# Shaping a helical minibinder against an SMI1/KNR4 family protein

How does a helix bind a surface where aromatic rings lie among loops rich in aspartate? Covering a ring shields it from water, which is usually favorable, whereas covering a carboxylate is costly unless a polar partner replaces the lost water. Our target, an SMI1/KNR4 family protein from Paenibacillus, presents both kinds of group at one site to an 84-residue minibinder. All structures and outcomes here come from computation, and none has been measured by experiment.

Target sequence: MKKMFSLYRKVFTMNRMGSSLRQAYGSYPIPLVIHRLLELSQEYTAKGFDMSWIGFRMTGSYAPYSITPPDLIPFAETGGGGIHFGFLTDFGKVKNLESAAIVCVTPTNDPPIRLIARNMAEFLDLVVSVPHAEHLESWWASTDEEMKRQEEAQFEAESPVPITQTRKEIFERLRSEFGAKPRAVLPYLREVLRERESSCSLLTLDGLGVMDEDAPSERFDFDASRAETKRELSRMRTYLSNASSTAAKLAFIRDANYWYVLDRDQPSPVFKLLRETMLSLDLQDEAARLFDIDL

Starting binder sequence: MTKEEERKEILEEIEQAEKDFKKFLRDFFAKFGRYFDLTGVDFAEFLYNEFVEHDELSTDEDKDLAIDVYGKYLMKVKSLRRKL

A model of the two together, with the target as the first chain:
């Protein structure tokens, strides 16, 4: 009884879009698909089903981790380990979030950031292709397709029958109402990664790259263990003032995020420098996500 | 400073980062009356198990903090190892 009431309250609260998440969308309209997924999630929450059982729980507030890219708009989470999914805006180059690439962030893993889908529609294809969306993260790392399928089969067999039945029902609704079509996961993930790498003007440590059209330039080599020192701050300032291209500065921001130099918990001269850099690049949405949204 | 002296200092910093993270975990869970021997622990597995199996003992904000501190620890160690 106590466990049932706790689960019901928790799931119900998380199915509403709060003002902080709406602020995180910034200059972007909220996609209709997000509203439709929230309605679907709310329907199953009312039936007592925790969407974390399929690893696809819609977010109710903007609650980024320090590793969450500033150009990511989270929309869902697996329900454990801080694993979340979001729209990658490519620092505002994406104009329609329905065409934005989808990124999985796993704060407790290495690598912590994974590009997994070309767009939201194809991300939903992946959701129905696995018994639990957390498996997309482990498929990304997999080299043994048969072993991974056996692990998924074991996960299904260990699930209680009411959960398995509800999961199948939700997946059928995603197929019929959202057009989701099952895919071969590993080949798809490899194809998406190859396409991203070939499209980037600069590769970055987080694997996301930069989509700017400028020529490659020398990269800043962070000494992240010394990020708070006067020496490292001076190196950062010198690099940024001498950087010849927008792409170099965007890659700097990605690698700063990757190394936790963009740590929002402790305002510092580095934090101010990075804010100034973002604003000089007209990255108002990204700066707002890092510096202005009350968490 | 010699390369060998620099490497020794980096290894000591890695060891200290682990000690600091273990202290954080002990202080964090002590707030909830939980006490652990963290010798030889896989921290990612430990945090996942504690937040999945015992999630009623901590708030979402507490979990977010612990996950974030672990990520910082992981990347600090990675940054130091690159200098070796």

Each variant carries one or more swaps and is compared with the best design so far, called the template. The starting binder, which meets the target mainly through helix 3, is the first template.

## Helix 3 along the target's aromatic patch

The first swap is K78G. Binder K78 forms a salt bridge with target D110, hydrogen bonds to Y258 and lies against W259. The interface after K78G is predicted to be far less stable. No reliable bound arrangement emerges, so any reason must be inferred from the template. Glycine can supply none of the lysine's side-chain contacts, and its flexibility may also loosen the helix.

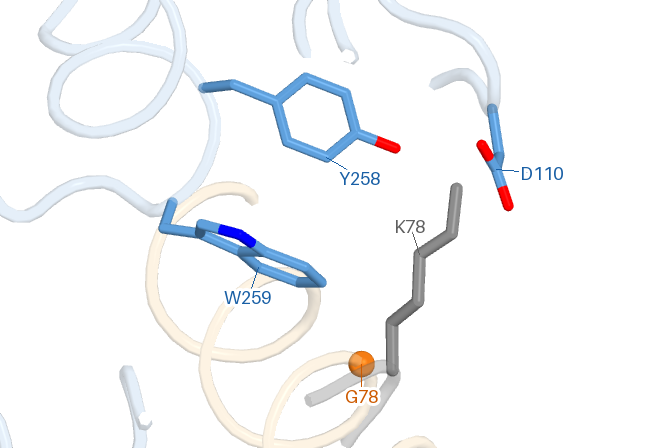
K78G laid onto the template's pose, with the old residue in gray, the new one in orange and target D110, Y258 and W259 in blue. These views use one predicted model apiece and draw its polar contacts as dashes; the text counts only contacts that most of the models share.

G71F enlarges a helix 3 residue that only grazes target P107 and Y260. The prediction marks this variant as probably a much worse binder. Its placement on the target is uncertain. A likely explanation is that the helix passes too close to the target here to leave room for a phenyl ring.

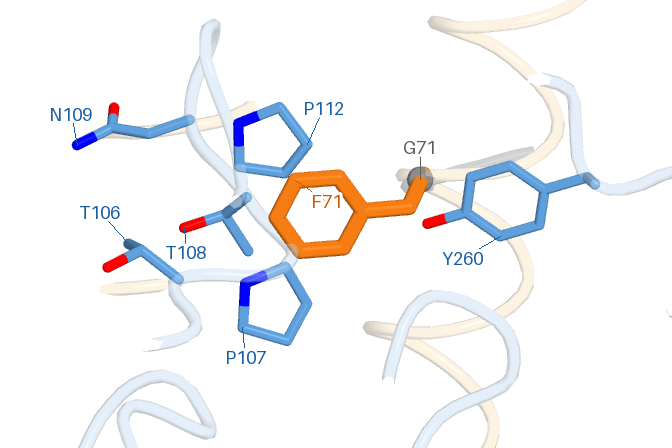
G71F overlaid on the template's pose, near target P107, T108, P112 and Y260.

K72T changes the next binder residue, which rests on target Y260 and pairs with D263. With threonine in place, the binder is expected to hold the target far more loosely. The new contacts cannot be assigned, but threonine is uncharged, probably too short to reach D263, and less suited to a helix than lysine.

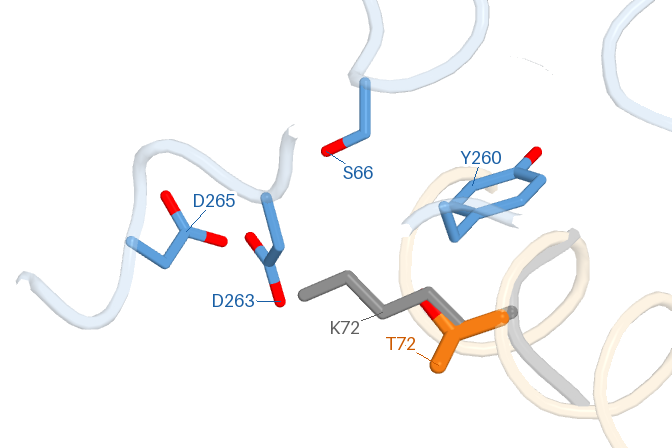
K72T on the template's pose, with target S66, Y260, D263 and D265.

S79D replaces a binder serine that hydrogen bonds to the backbone of target A224 and S225 and touches W259. Set against the template, the variant shows far inferior predicted binding, with no trustworthy docked structure. Aspartate cannot donate a hydrogen bond as the hydroxyl can, and it plausibly brings negative charge too near target D223.

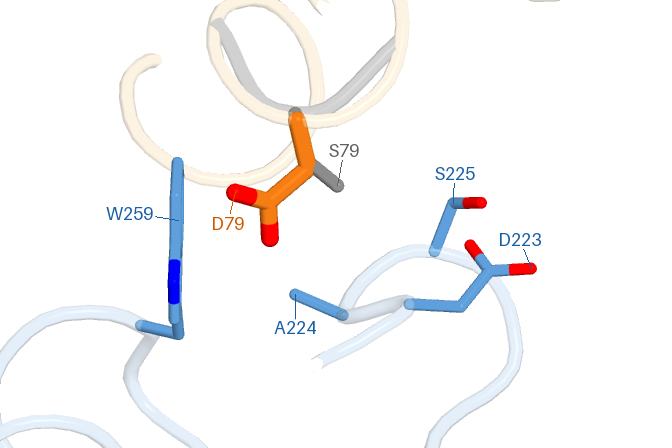
S79D on the template's pose, beside target D223, A224, S225 and W259.

## Contacts with the surrounding loops

D68W+K72L alters two successive turns of helix 3. Binder D68 hydrogen bonds to both the side chain and backbone of target S66, close to the similarly charged D265, while binder K72 contacts Y260 and D263. According to the structural model, the pair greatly decreases binding. The complex is too uncertain to inspect. Both swaps trade polar contacts for hydrophobic bulk, and either could be responsible, although K72T already suggests that losing this lysine is costly.

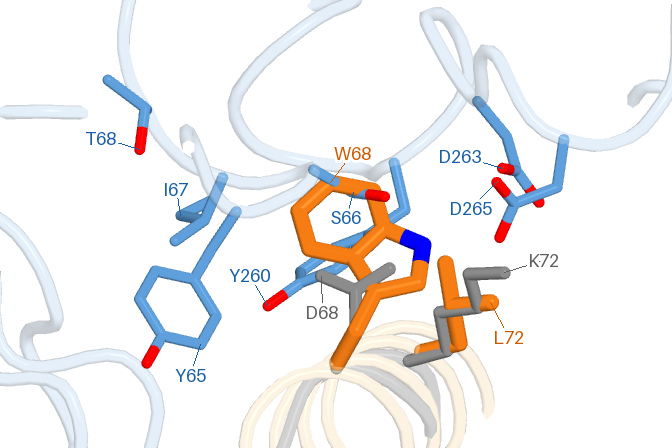
D68W+K72L laid onto the template's pose, with target Y65, S66, Y260, D263 and D265.

D64A+K78I changes binder D64, which touches and hydrogen bonds to target Y65, together with the lysine that bridges to target D110. This variant is flagged as probably much looser than the template in the prediction. It has no dependable placement. Isoleucine keeps hydrocarbon at position 78 but lacks the ammonium group, a loss shared with K78G. The effect of D64A cannot be separated out.

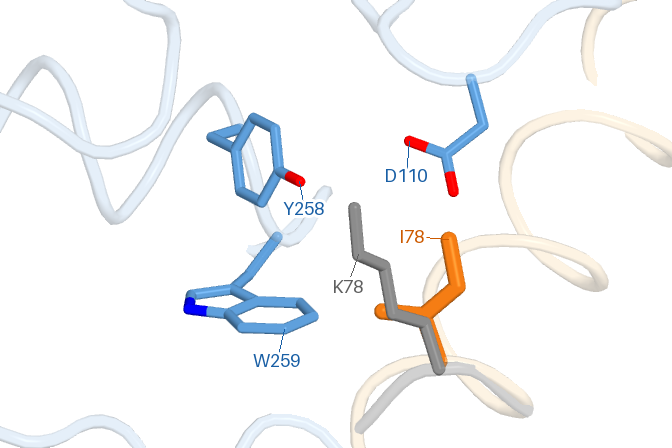
The K78I swap on the template's pose, with target D110, Y258 and W259.

E13Q+K78D neutralizes binder E13, the helix 1 salt-bridge partner of target R226, and reverses the charge facing target D110. The modelled interface is far less stable after these swaps, and its geometry is unresolved. Repulsion between binder D78 and target D110 is a reasonable suspect, though losing the R226 bridge may contribute.

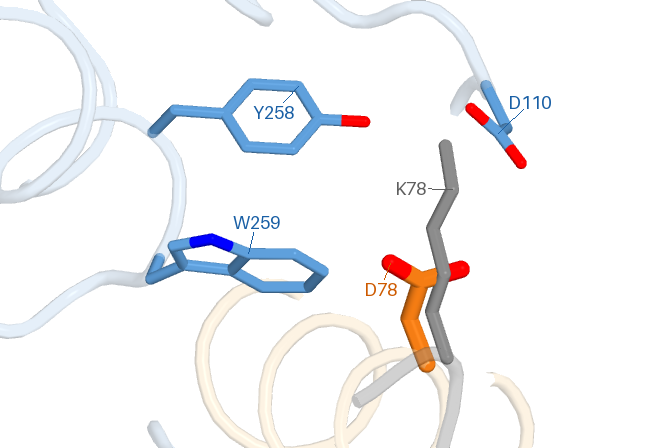
The K78D swap on the template's pose, with target D110, Y258 and W259.

L74E puts an acid in place of a helix 3 leucine that lightly brushes target T108 and N109. The computed verdict is a much poorer binder. With no convincing pose to examine, we can only suggest that glutamate sits unfavorably beside the loop carrying target D110.

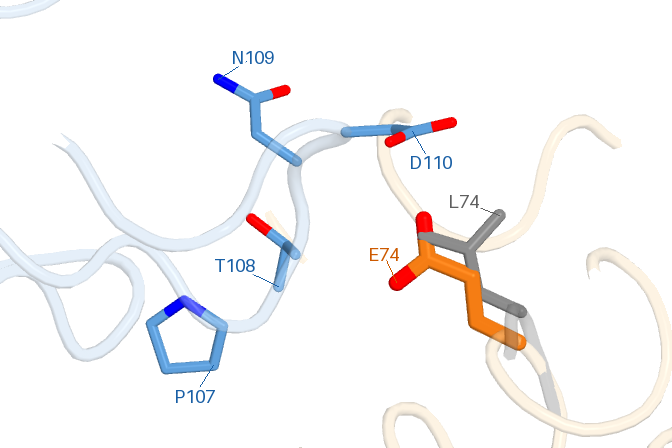
L74E overlaid on the template's pose, beside target P107, T108, N109 and D110.

## Facing the target's aspartates

D68N, also made on the starting binder, converts the acid that hydrogen bonds to target S66, near D265, into an amide. Once asparagine is in place, the binder is predicted to bind more tightly, and this variant becomes the template. Binder N68 keeps both hydrogen bonds to S66 and also lies against Y65. The likely benefit is that nearly the same shape now carries no charge to repel D265.

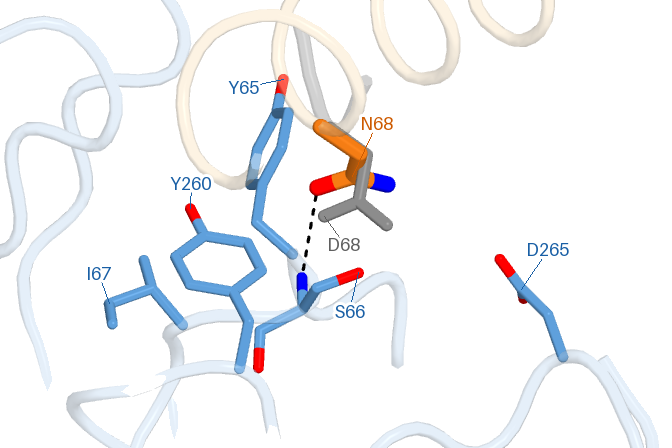
D68N with target Y65, S66, Y260 and D265.

K72Y places an aromatic ring where the binder's lysine touches target Y260 and pairs with D263. Compared with the new template, its predicted binding is inferior, so lysine stays. Tyrosine still contacts Y260, but the salt bridge disappears and the binder shifts on the target. Threonine, leucine and tyrosine all lack a positive charge, which suggests that packing alone is insufficient here.

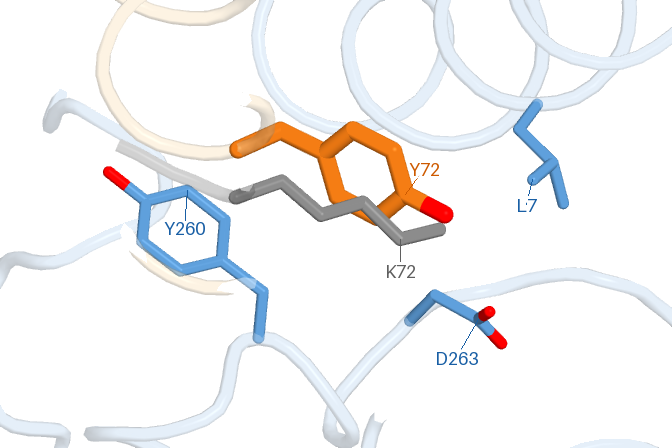
K72Y with target L7, Y260 and D263.

R82H, near the end of helix 3, replaces an arginine that bridges to target D221 and leans on W259. In the model, the swap leaves binding about the same, and the template keeps arginine. Histidine preserves the W259 contact, while the salt bridge and the hydrogen bond from binder S79 to the backbone of target A224 are lost. This peripheral salt bridge may be worth little, perhaps because water screens it.

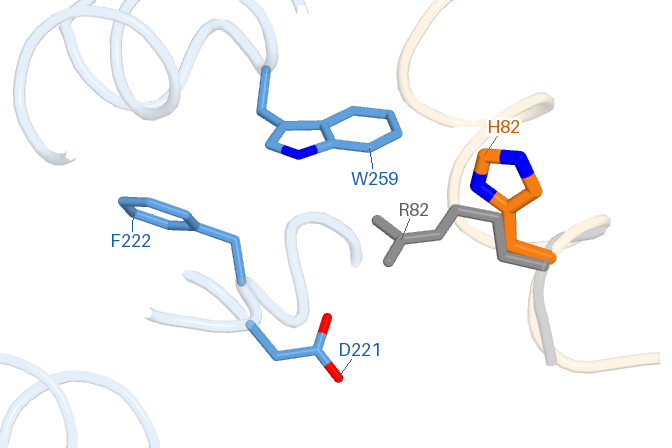
R82H with target D221, F222 and W259.

## The loops around target N109 and Y65

S58Y+L74R combines a swap at a binder loop serine, which has no persistent target contact, with one at the leucine that now rests on target T108. The prediction flags the pair as probably tighter than the template, and both swaps are carried forward.

Binder R74 hydrogen bonds to the backbone of target N109 and lies against N109 and D110, while Y58 still makes no lasting contact. Elsewhere, binder Y48 gains contact with target G81, and binder S79 gains a hydrogen bond to target D223. A positive side chain near D110 makes chemical sense given L74E, but neither swap is tested alone, so the gain belongs to the pair.

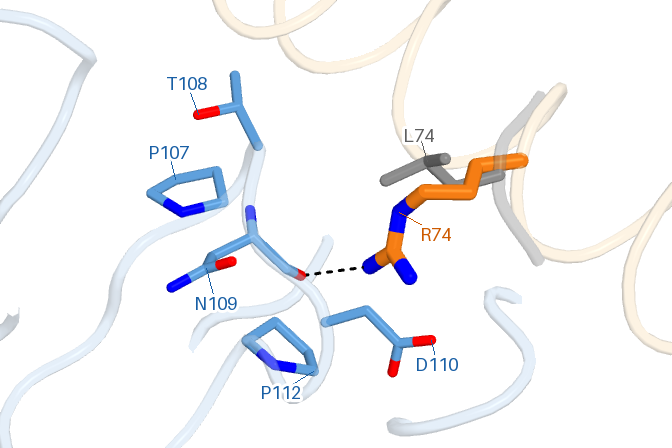
The L74R swap with target T108, N109, D110 and P112.

D64I gives a branched hydrocarbon to the helix 3 position where aspartate touches and hydrogen bonds to target Y65. The resulting interface is predicted to be more stable, and the swap joins the template. Isoleucine gives up the hydrogen bond and nestles against both A63 and Y65, while binder M75 loses contact with target P112. Covering this nonpolar surface plausibly pays better than holding a carboxylate against it.

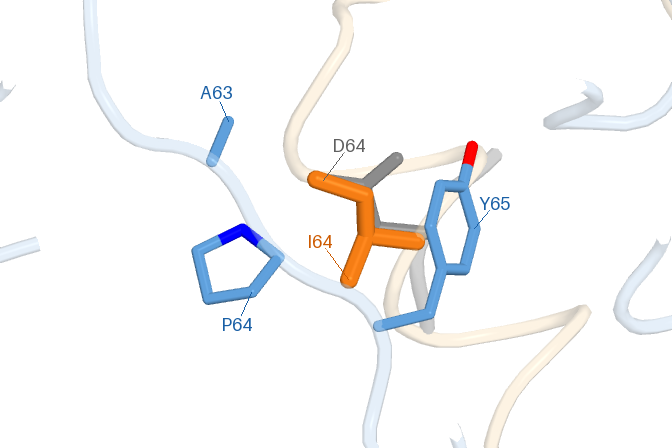
D64I with target A63, P64 and Y65.

G71I adds a side chain to the binder glycine, which in this template only skims target Y260. Set against the template, the variant has inferior computed binding, and glycine is retained. Isoleucine does reach the target's I67 and P107, so the added contacts do not explain the result. As with phenylalanine, the bulk may hinder the helix's close approach.

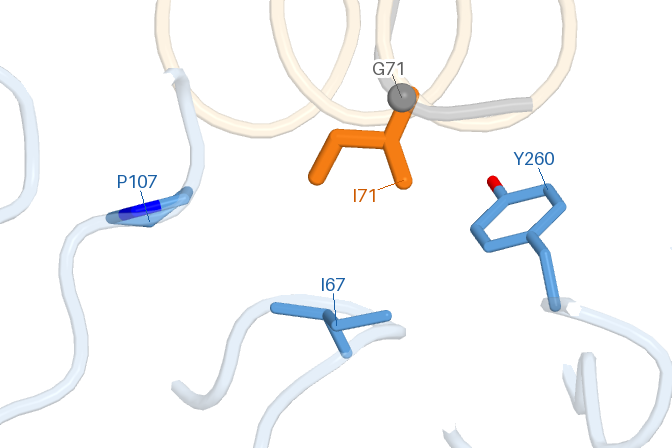
G71I with target I67, P107 and Y260.

## The whole interface

The best design is the starting binder with S58Y+D64I+D68N+L74R. It is predicted to bind far better than the start, and its interface is modelled with confidence.

Final binder sequence: MTKEEERKEILEEIEQAEKDFKKFLRDFFAKFGRYFDLTGVDFAEFLYNEFVEHDELYTDEDKILAINVYGKYRMKVKSLRRKL

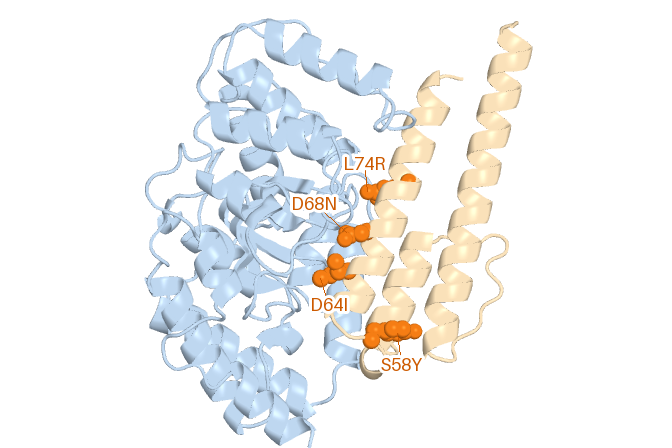
The final complex, with the target in pale blue, the binder in pale orange and the side chains that differ from the start as orange spheres.

The predictions favor a binder whose helix 3 carries the interface. Lysines at binder positions 72 and 78 suit the mixed surface, each lying against an aromatic ring while pairing with an aspartate. Position 64 favors a hydrophobic side chain, position 68 a neutral amide, position 71 glycine and position 79 a small hydroxyl. Arginine at 74 is favored in company with Y58, while position 82 accepts arginine or histidine. Binder M75 covers the aromatic patch, and binder Y48, I67 and Y70 contact neighboring loops, though no variant tests these four.

The same predictions argue against acids at binder positions 68, 74 and 79, against bulk at 71, and against removing the positive charge at 72 or 78.